# Substitutions in a minibinder against a Gemmiger VRR-NUC domain-containing protein

The target was a VRR-NUC domain-containing protein from Gemmiger sp.

Target sequence: MPELKTLHFDLSKETGHQQAVIAWAAQPTVRHRWPELALLYHVENERQCTAAQGAARKRMGVKKGVPDLCLPVQRGGYAGLYLEMKRPGGHVREEQHWWLEHLDMQGYCTAVCYGWEQARDRLIAYMEMDREREH

Starting binder sequence: QSELFKIFRRFMASQAAQQYLNASELIAIIKRLKELSKAGDRKKADKLLKKVEKKGAKANASGGKKFNISEADLQ

The two are predicted to dock like this:
């Protein structure tokens, strides 16, 4: 896994911020502290493509507006965490808002993160909440 | 325990937690809320949540400047 300090991420773009938080979560020191971050993954969502590619992706279950990242780890009574990544200055689309609301209704923690540092902080806060099996 | 989870959900949904607190502040508040909940001190937990919510709303109204959570705030 590349080290965060040795990678250049295009922070003018949303995808650069997403790459940065993924790289952060993959660092050995971070994984040692929070091993369950190994379960953090990118949820495939709709992207620009040809009509034929879009139909194929739809047949595979790809859906418009699904949040970018999922951490399927239980904390604080939540079933897991979904993050919508945005560059600073970005905005949430209607489809994304729908998903965030409905995931919240299902007991998932959700957040919109403007920049990778907000995503990092949200992941840390989430991992510091208790599991359900407290004394 | 369901009270603790309600406290966590209230905190995690707040403007402060979403927009203004850094990692160390988030962790400190979460740990303090856990301590207060284990002690059964619901009044202090609610007071801390209200303070966090109020400071977050103030920070949002002022463009994000001058937000902090001190050691005294965590008492």

Every structure and binding effect described here was predicted by computation rather than measured.

## 1. K38H

The K38H design was predicted to bind far more loosely than the starting binder and was dropped. Binder Lys38, in helix 2, had made no lasting contact with the target, yet the histidine variant could not be placed reliably. The contacts did not explain the loss.

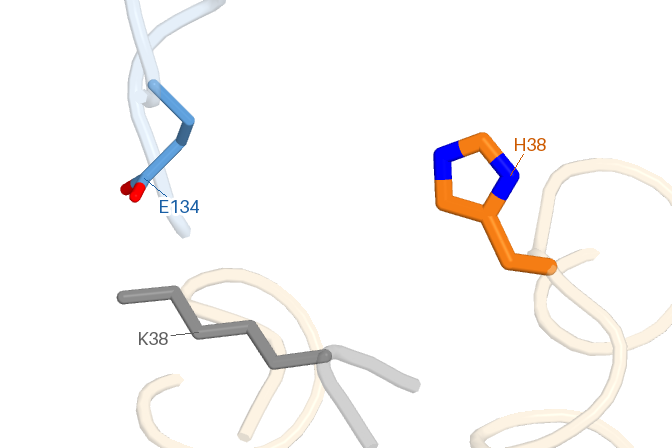
K38H overlaid on the earlier pose near target Glu134, with the old side chain gray, the new one orange and the target blue. Dashes in these pictures mark polar contacts in a single prediction; the text goes by what most predictions agree on, which may be fewer bonds.

## 2. K66P

Modelled with the target, the K66P variant seemed about as strong a binder as the start and was not kept. Neither lysine nor proline held a contact from this binder loop, which apparently tolerated a stiffer backbone.

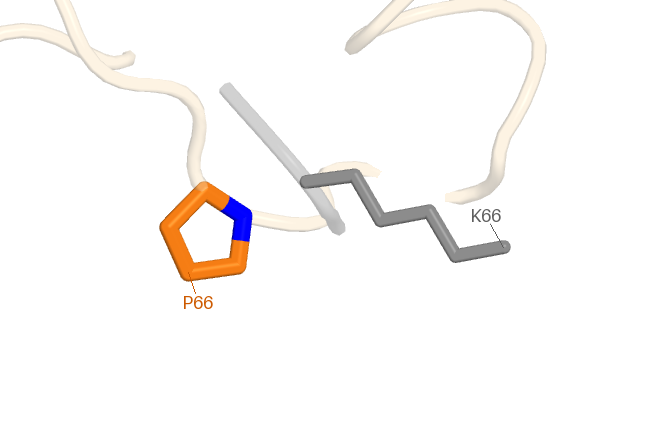
K66P, with the old binder overlaid on the new pose and no target residue close enough to draw.

## 3. I30A

I30A greatly decreased predicted affinity, so the starting binder remained the best design so far. Binder Ile30, in helix 2, had rested against target Ala125 and Met129, and with alanine no dependable binding arrangement emerged. A lone methyl group was probably too small to cover this nonpolar patch.

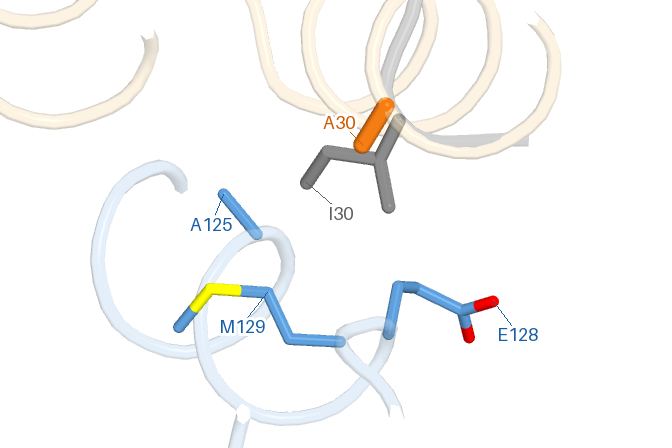
I30A overlaid on the earlier pose, with target Ala125, Glu128 and Met129.

## 4. A17K

A17K was a predicted improvement and became the best design so far. In a binder loop, Ala17 had grazed target Arg122, whereas Lys17 brushed target Val112 and Tyr114. The backbone hydrogen bond to target Arg122 passed from binder Met12 to Gln15. Binder Gln1 also bonded to the backbone of target Arg131 and binder Phe5 reached target Asp130, although binder Ile30 left target Met129. The gain may have come from this resettling more than from lysine's own light contacts.

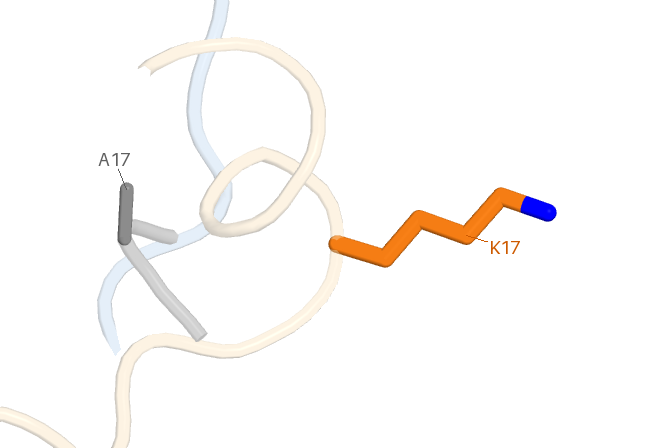
A17K, with the old binder overlaid on the new pose and no target residue close enough to draw.

## 5. K17N

K17N was predicted to destabilize the complex, and binder Lys17 was retained. The shorter, neutral asparagine kept no hold on the target. Binder Gln18 gained a hydrogen bond to the backbone of target Val112, but binder Gln1 lost target Arg131 and Arg133, and the bond to target Arg122 returned to binder Met12. This partial reversal suggested that lysine supported the newer arrangement.

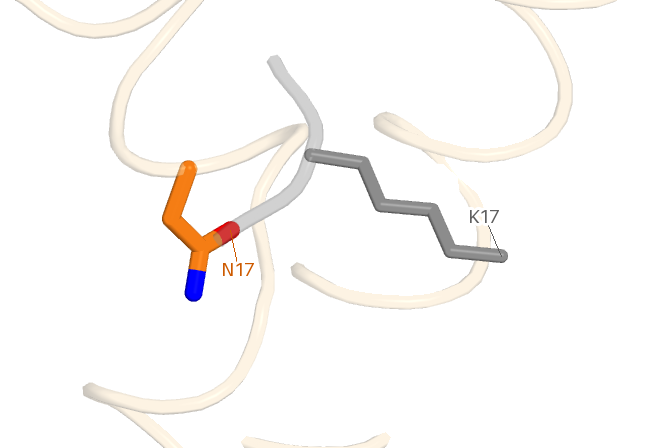
K17N, with the old binder overlaid on the new pose and no target residue close enough to draw.

## 6. F5K+N22D

F5K+N22D was computed to bind far more loosely than the best design so far and was discarded. Binder Phe5, in helix 1, had lain across target Gly76, Gly77, Asp130 and Glu132. Lysine kept Gly77 and formed a salt bridge with Glu132, while binder Gln1 lost target Arg131 and Arg133. Binder Asp22, like the asparagine before it, only grazed target Asp121, but may have introduced repulsion between like charges. This design alone could not apportion the loss.

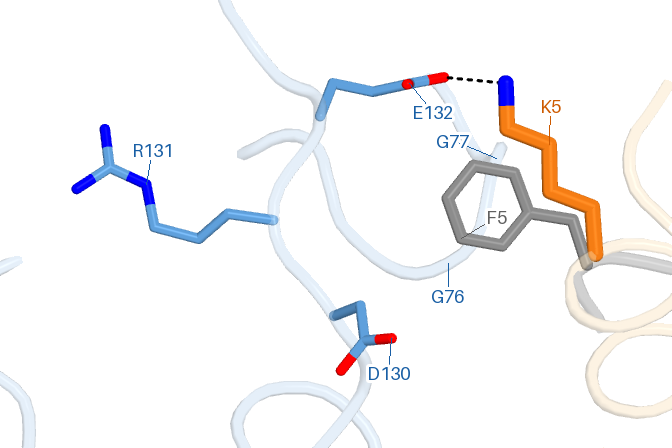
F5K with target Gly76, Gly77, Asp130, Arg131 and Glu132.

## 7. F5Q+L21V

When modelled, F5Q+L21V seemed a much weaker binder and was set aside. The complex could not be predicted with confidence. Glutamine replaced the binder's ring over target Gly76 and Gly77, and valine shortened a binder loop residue that had skimmed target Asp121. Either substitution could have been responsible.

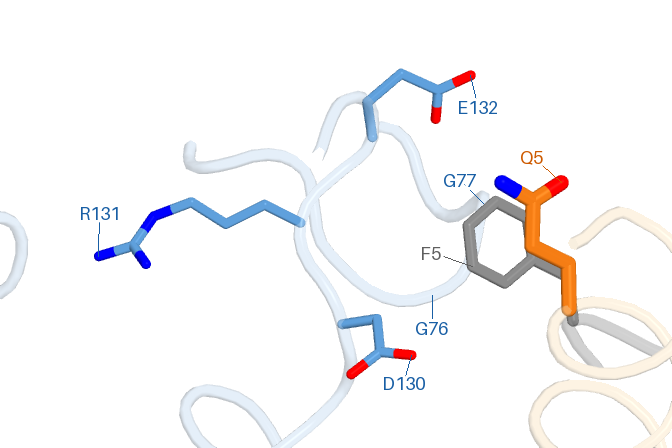
F5Q with target Gly76, Gly77, Asp130, Arg131 and Glu132.

## 8. L26M

L26M left predicted affinity essentially unaltered, so binder Leu26 stayed. From helix 2, both side chains sat against target Asp121 and Ala125, and the one loss elsewhere was binder Gln1's contact with target Arg133. The site appeared to accept either of these similarly sized hydrophobic residues.

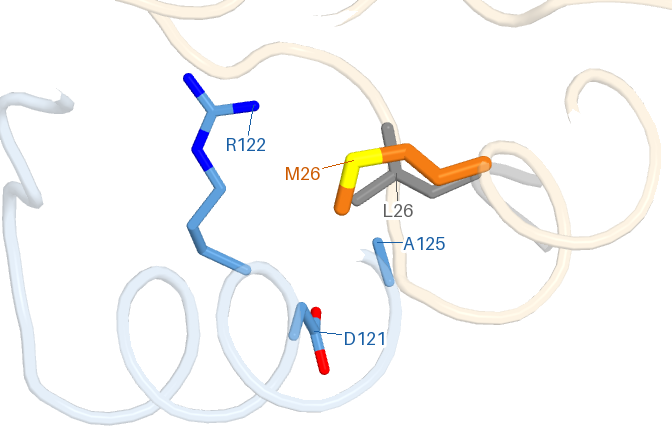
L26M with target Asp121, Arg122 and Ala125.

## 9. A13V+L21M

A13V+L21M was a large predicted setback and was not carried forward. Binder Ala13, in helix 1, had lightly touched target Tyr78, as binder Leu21 had target Asp121. The variant found no reliable position on the target. Branched valine suits helices less well than alanine, but its effect could not be separated from that of methionine.

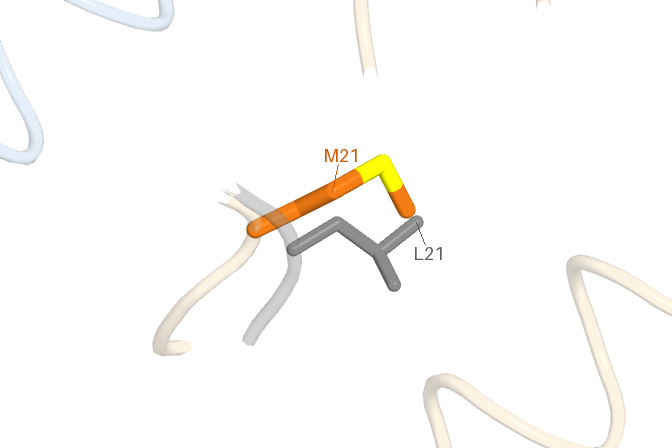
L21M, with no target residue close enough to draw.

## 10. F5K

F5K alone was predicted to destabilize the complex, and binder Phe5 was kept. Lysine again contacted target Gly77 and paired with target Glu132, and binder Gln1 again lost target Arg131 and Arg133. The salt bridge apparently did not compensate for disturbing the binder's N-terminal contacts. The loss was smaller than for F5K+N22D, suggesting that N22D had added a cost of its own.

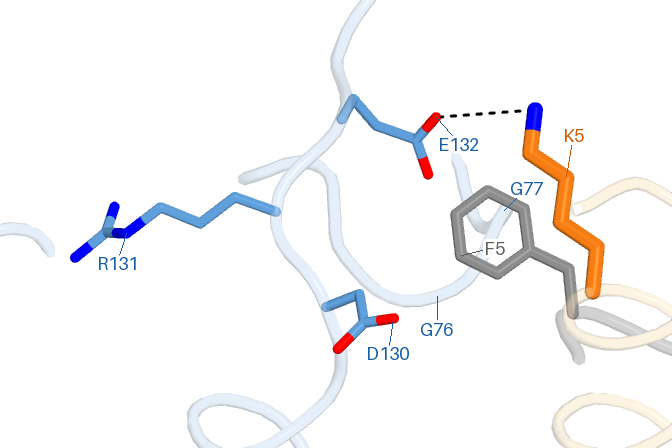
F5K with target Gly76, Gly77, Asp130, Arg131 and Glu132.

## 11. Q1A+Q15R

Q1A+Q15R was predicted to be a far looser binder than the best design so far and was dropped. Binder Ala1 lacked glutamine's hydrogen bond to target Arg131 and only grazed target Arg133 and His135. Binder position 15, in helix 1, lost its backbone bond to target Arg122, and the backbones of binder Ala16 and target Val112 were no longer bonded. Repulsion between binder Arg15 and target Arg122 was plausible, but neither substitution was tested alone.

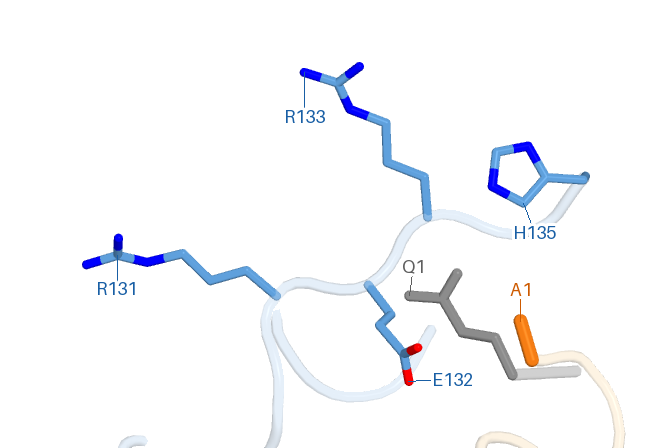
Q1A with target Arg131, Glu132, Arg133 and His135.

## 12. Q15E+N22P

The modelled Q15E+N22P variant seemed a far weaker binder and was not kept. Binder Gln15 had bonded to target Arg122 through its backbone, so an acidic side chain offered no assured salt bridge. Proline may have constrained the binder loop beside target Asp121. With no trustworthy model of the complex, the cause remained open.

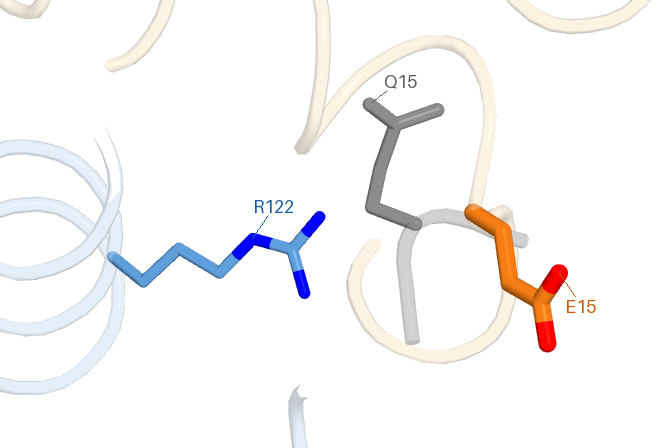
Q15E with target Arg122.

## 13. A23W

A23W sharply decreased predicted affinity and was discarded. Binder Ala23, in helix 2, had nestled against target Asp121 and hydrogen-bonded to it through the backbone. The tryptophan variant could not be positioned with confidence, probably because so close an approach left no room for an indole ring.

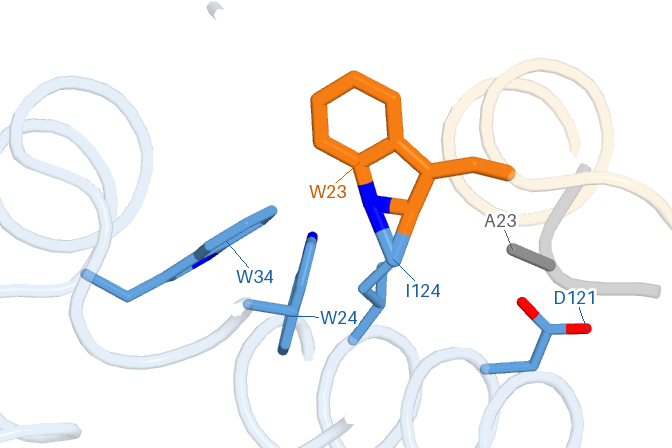
A23W with target Trp24, Trp34, Asp121 and Ile124.

## 14. F8Y+Q19S

F8Y+Q19S was a large predicted improvement, and both substitutions joined A17K in the best design so far. Binder Phe8, in helix 1, had contacted target Met129 and Asp130. Tyrosine lay against target Gly76 and Met129, preserving the ring while adding a hydroxyl near polar loops. In the binder loop, Ser19 gave up glutamine's hydrogen bonds to target Gln118 and Arg122 and merely brushed them.

Binder Ala23 gained target Ile124 and binder Ile30 regained target Met129, while binder Gln1 and Phe5 lost some contacts. Closer seating of helix 2 might explain the gain, but neither substitution could be credited alone.

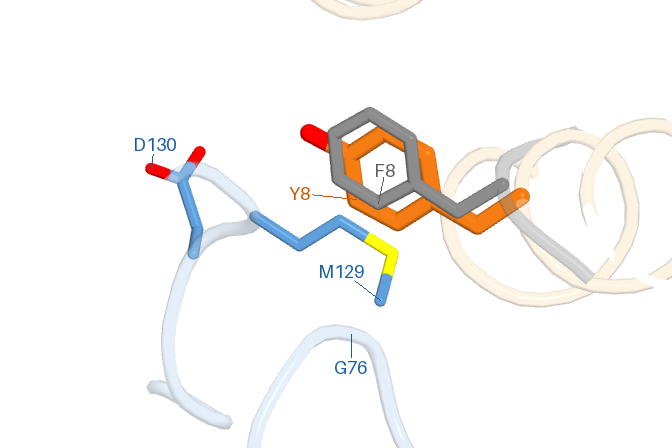
F8Y with target Gly76, Met129 and Asp130.

## 15. I7V

I7V left the predicted stability of the complex about unchanged and was not adopted. Neither side chain engaged the target persistently from binder helix 1, so the missing methyl group presumably mattered little.

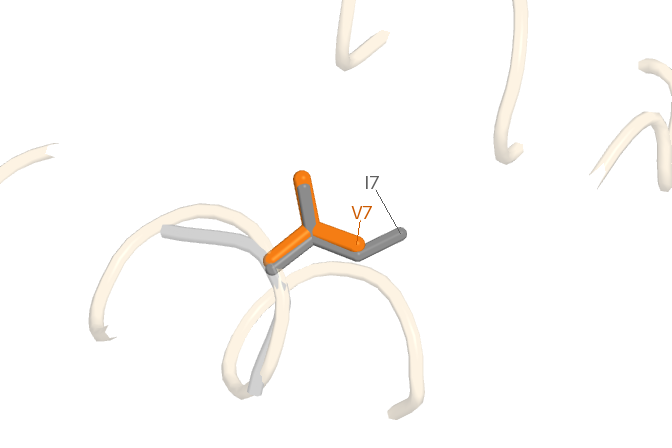
I7V, with no target residue close enough to draw.

## 16. K34R

K34R was predicted to bind more tightly than the best design so far and was carried forward. Binder Lys34, in helix 2, had formed a salt bridge with target Asp130. Arginine preserved it and added both a salt bridge to target Glu128 and a hydrogen bond to that residue's backbone. Its broad guanidinium group probably spanned the acidic pair better than lysine's amine. Binder Ile30 and Lys31 also settled against target Glu128, and binder Arg9 paired with target Asp104.

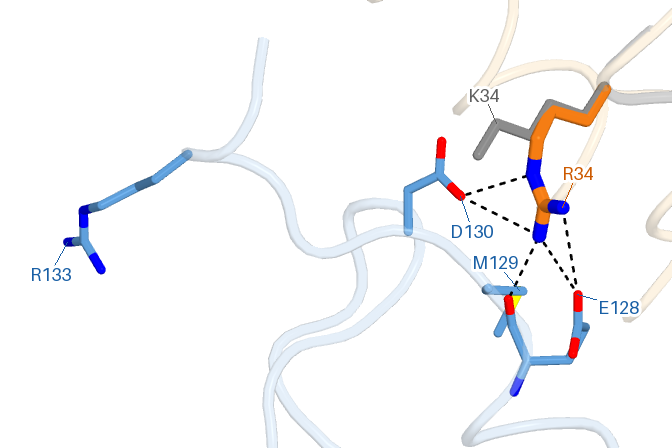
K34R with target Glu128, Met129, Asp130 and Arg133.

## 17. A23N+K31Y

Modelled with the target, A23N+K31Y seemed a much weaker binder and was dropped. Binder Asn23 kept alanine's contacts with target Asp121 and Ile124, and binder Tyr31 hydrogen-bonded to target Glu128, where lysine had simply rested. However, binder Ile30 lost target Glu128 and Met129, and binder Arg34 lost its salt bridge to Glu128. Added bulk at either position may have displaced helix 2.

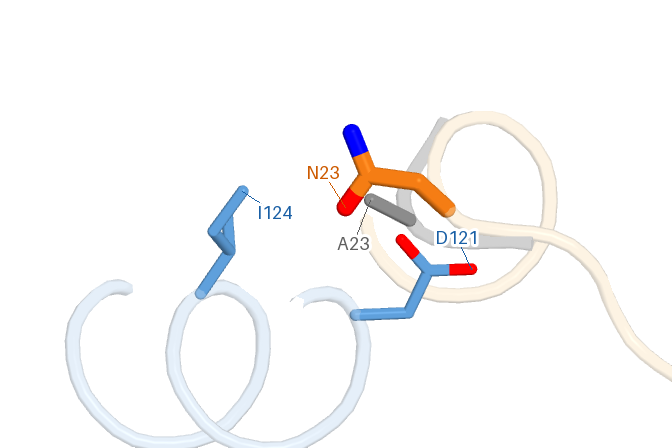
A23N with target Asp121 and Ile124.

## 18. F5P

F5P did not appreciably alter predicted affinity, and binder Phe5 stayed. Phenylalanine had covered target Gly76, Gly77, Glu132 and His135, whereas proline only skimmed the glycines. The ring thus appeared dispensable in this background, and proline is often tolerated near the start of a helix. The earlier cost of lysine may have reflected its charge or the different background more than the missing ring.

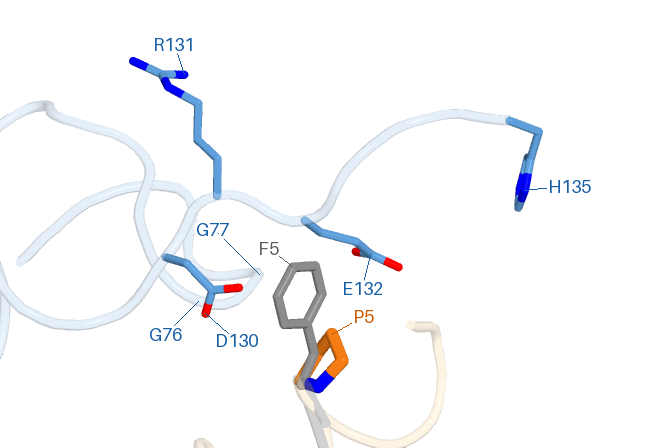
F5P with target Gly76, Gly77, Asp130, Arg131, Glu132 and His135.

## The final design and the target's preferences

The best design overall carried A17K+F8Y+Q19S+K34R. It was predicted to bind far better than the start, with a confidently modelled interface.

Final binder sequence: QSELFKIYRRFMASQAKQSYLNASELIAIIKRLRELSKAGDRKKADKLLKKVEKKGAKANASGGKKFNISEADLQ

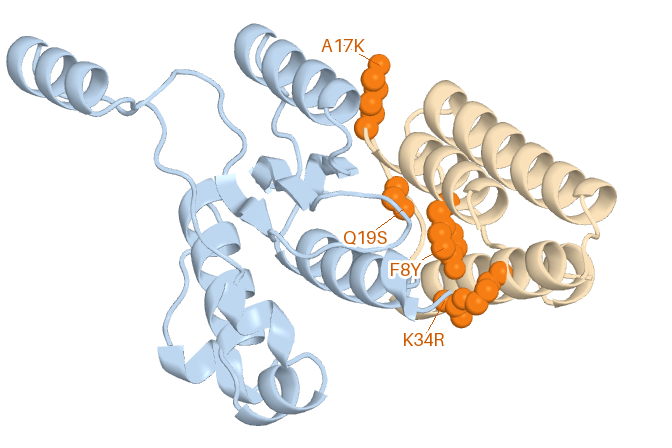
The final complex, with the target pale blue, the binder pale orange and the side chains that differ from the start as orange spheres.

The predictions favored hydrophobic cover for target Ile124, Ala125 and Met129, supplied by binder Met12, Leu26, Ile27 and Ile30, with a small Ala23 beside target Asp121. Around this core they favored binder Arg34 facing target Glu128 and Asp130, while binder Arg9 paired with target Asp104. Binder Tyr8, which in the final model hydrogen-bonded to target Asp130, was favored together with Ser19. Lysine was preferred at binder position 17, next to the backbone bonds from binder Gln15 and Ala16 to target Arg122 and Val112. Binder Arg9, Met12 and Ile27 were never varied, so their roles rested on contacts alone.

In the binder, the predictions tolerated Pro5, Val7, Met26 and Pro66. They disfavored shrinking Ile30, a bulky residue at position 23, Lys5, Asn17, probably Asp22 and, for reasons the contacts did not reveal, His38.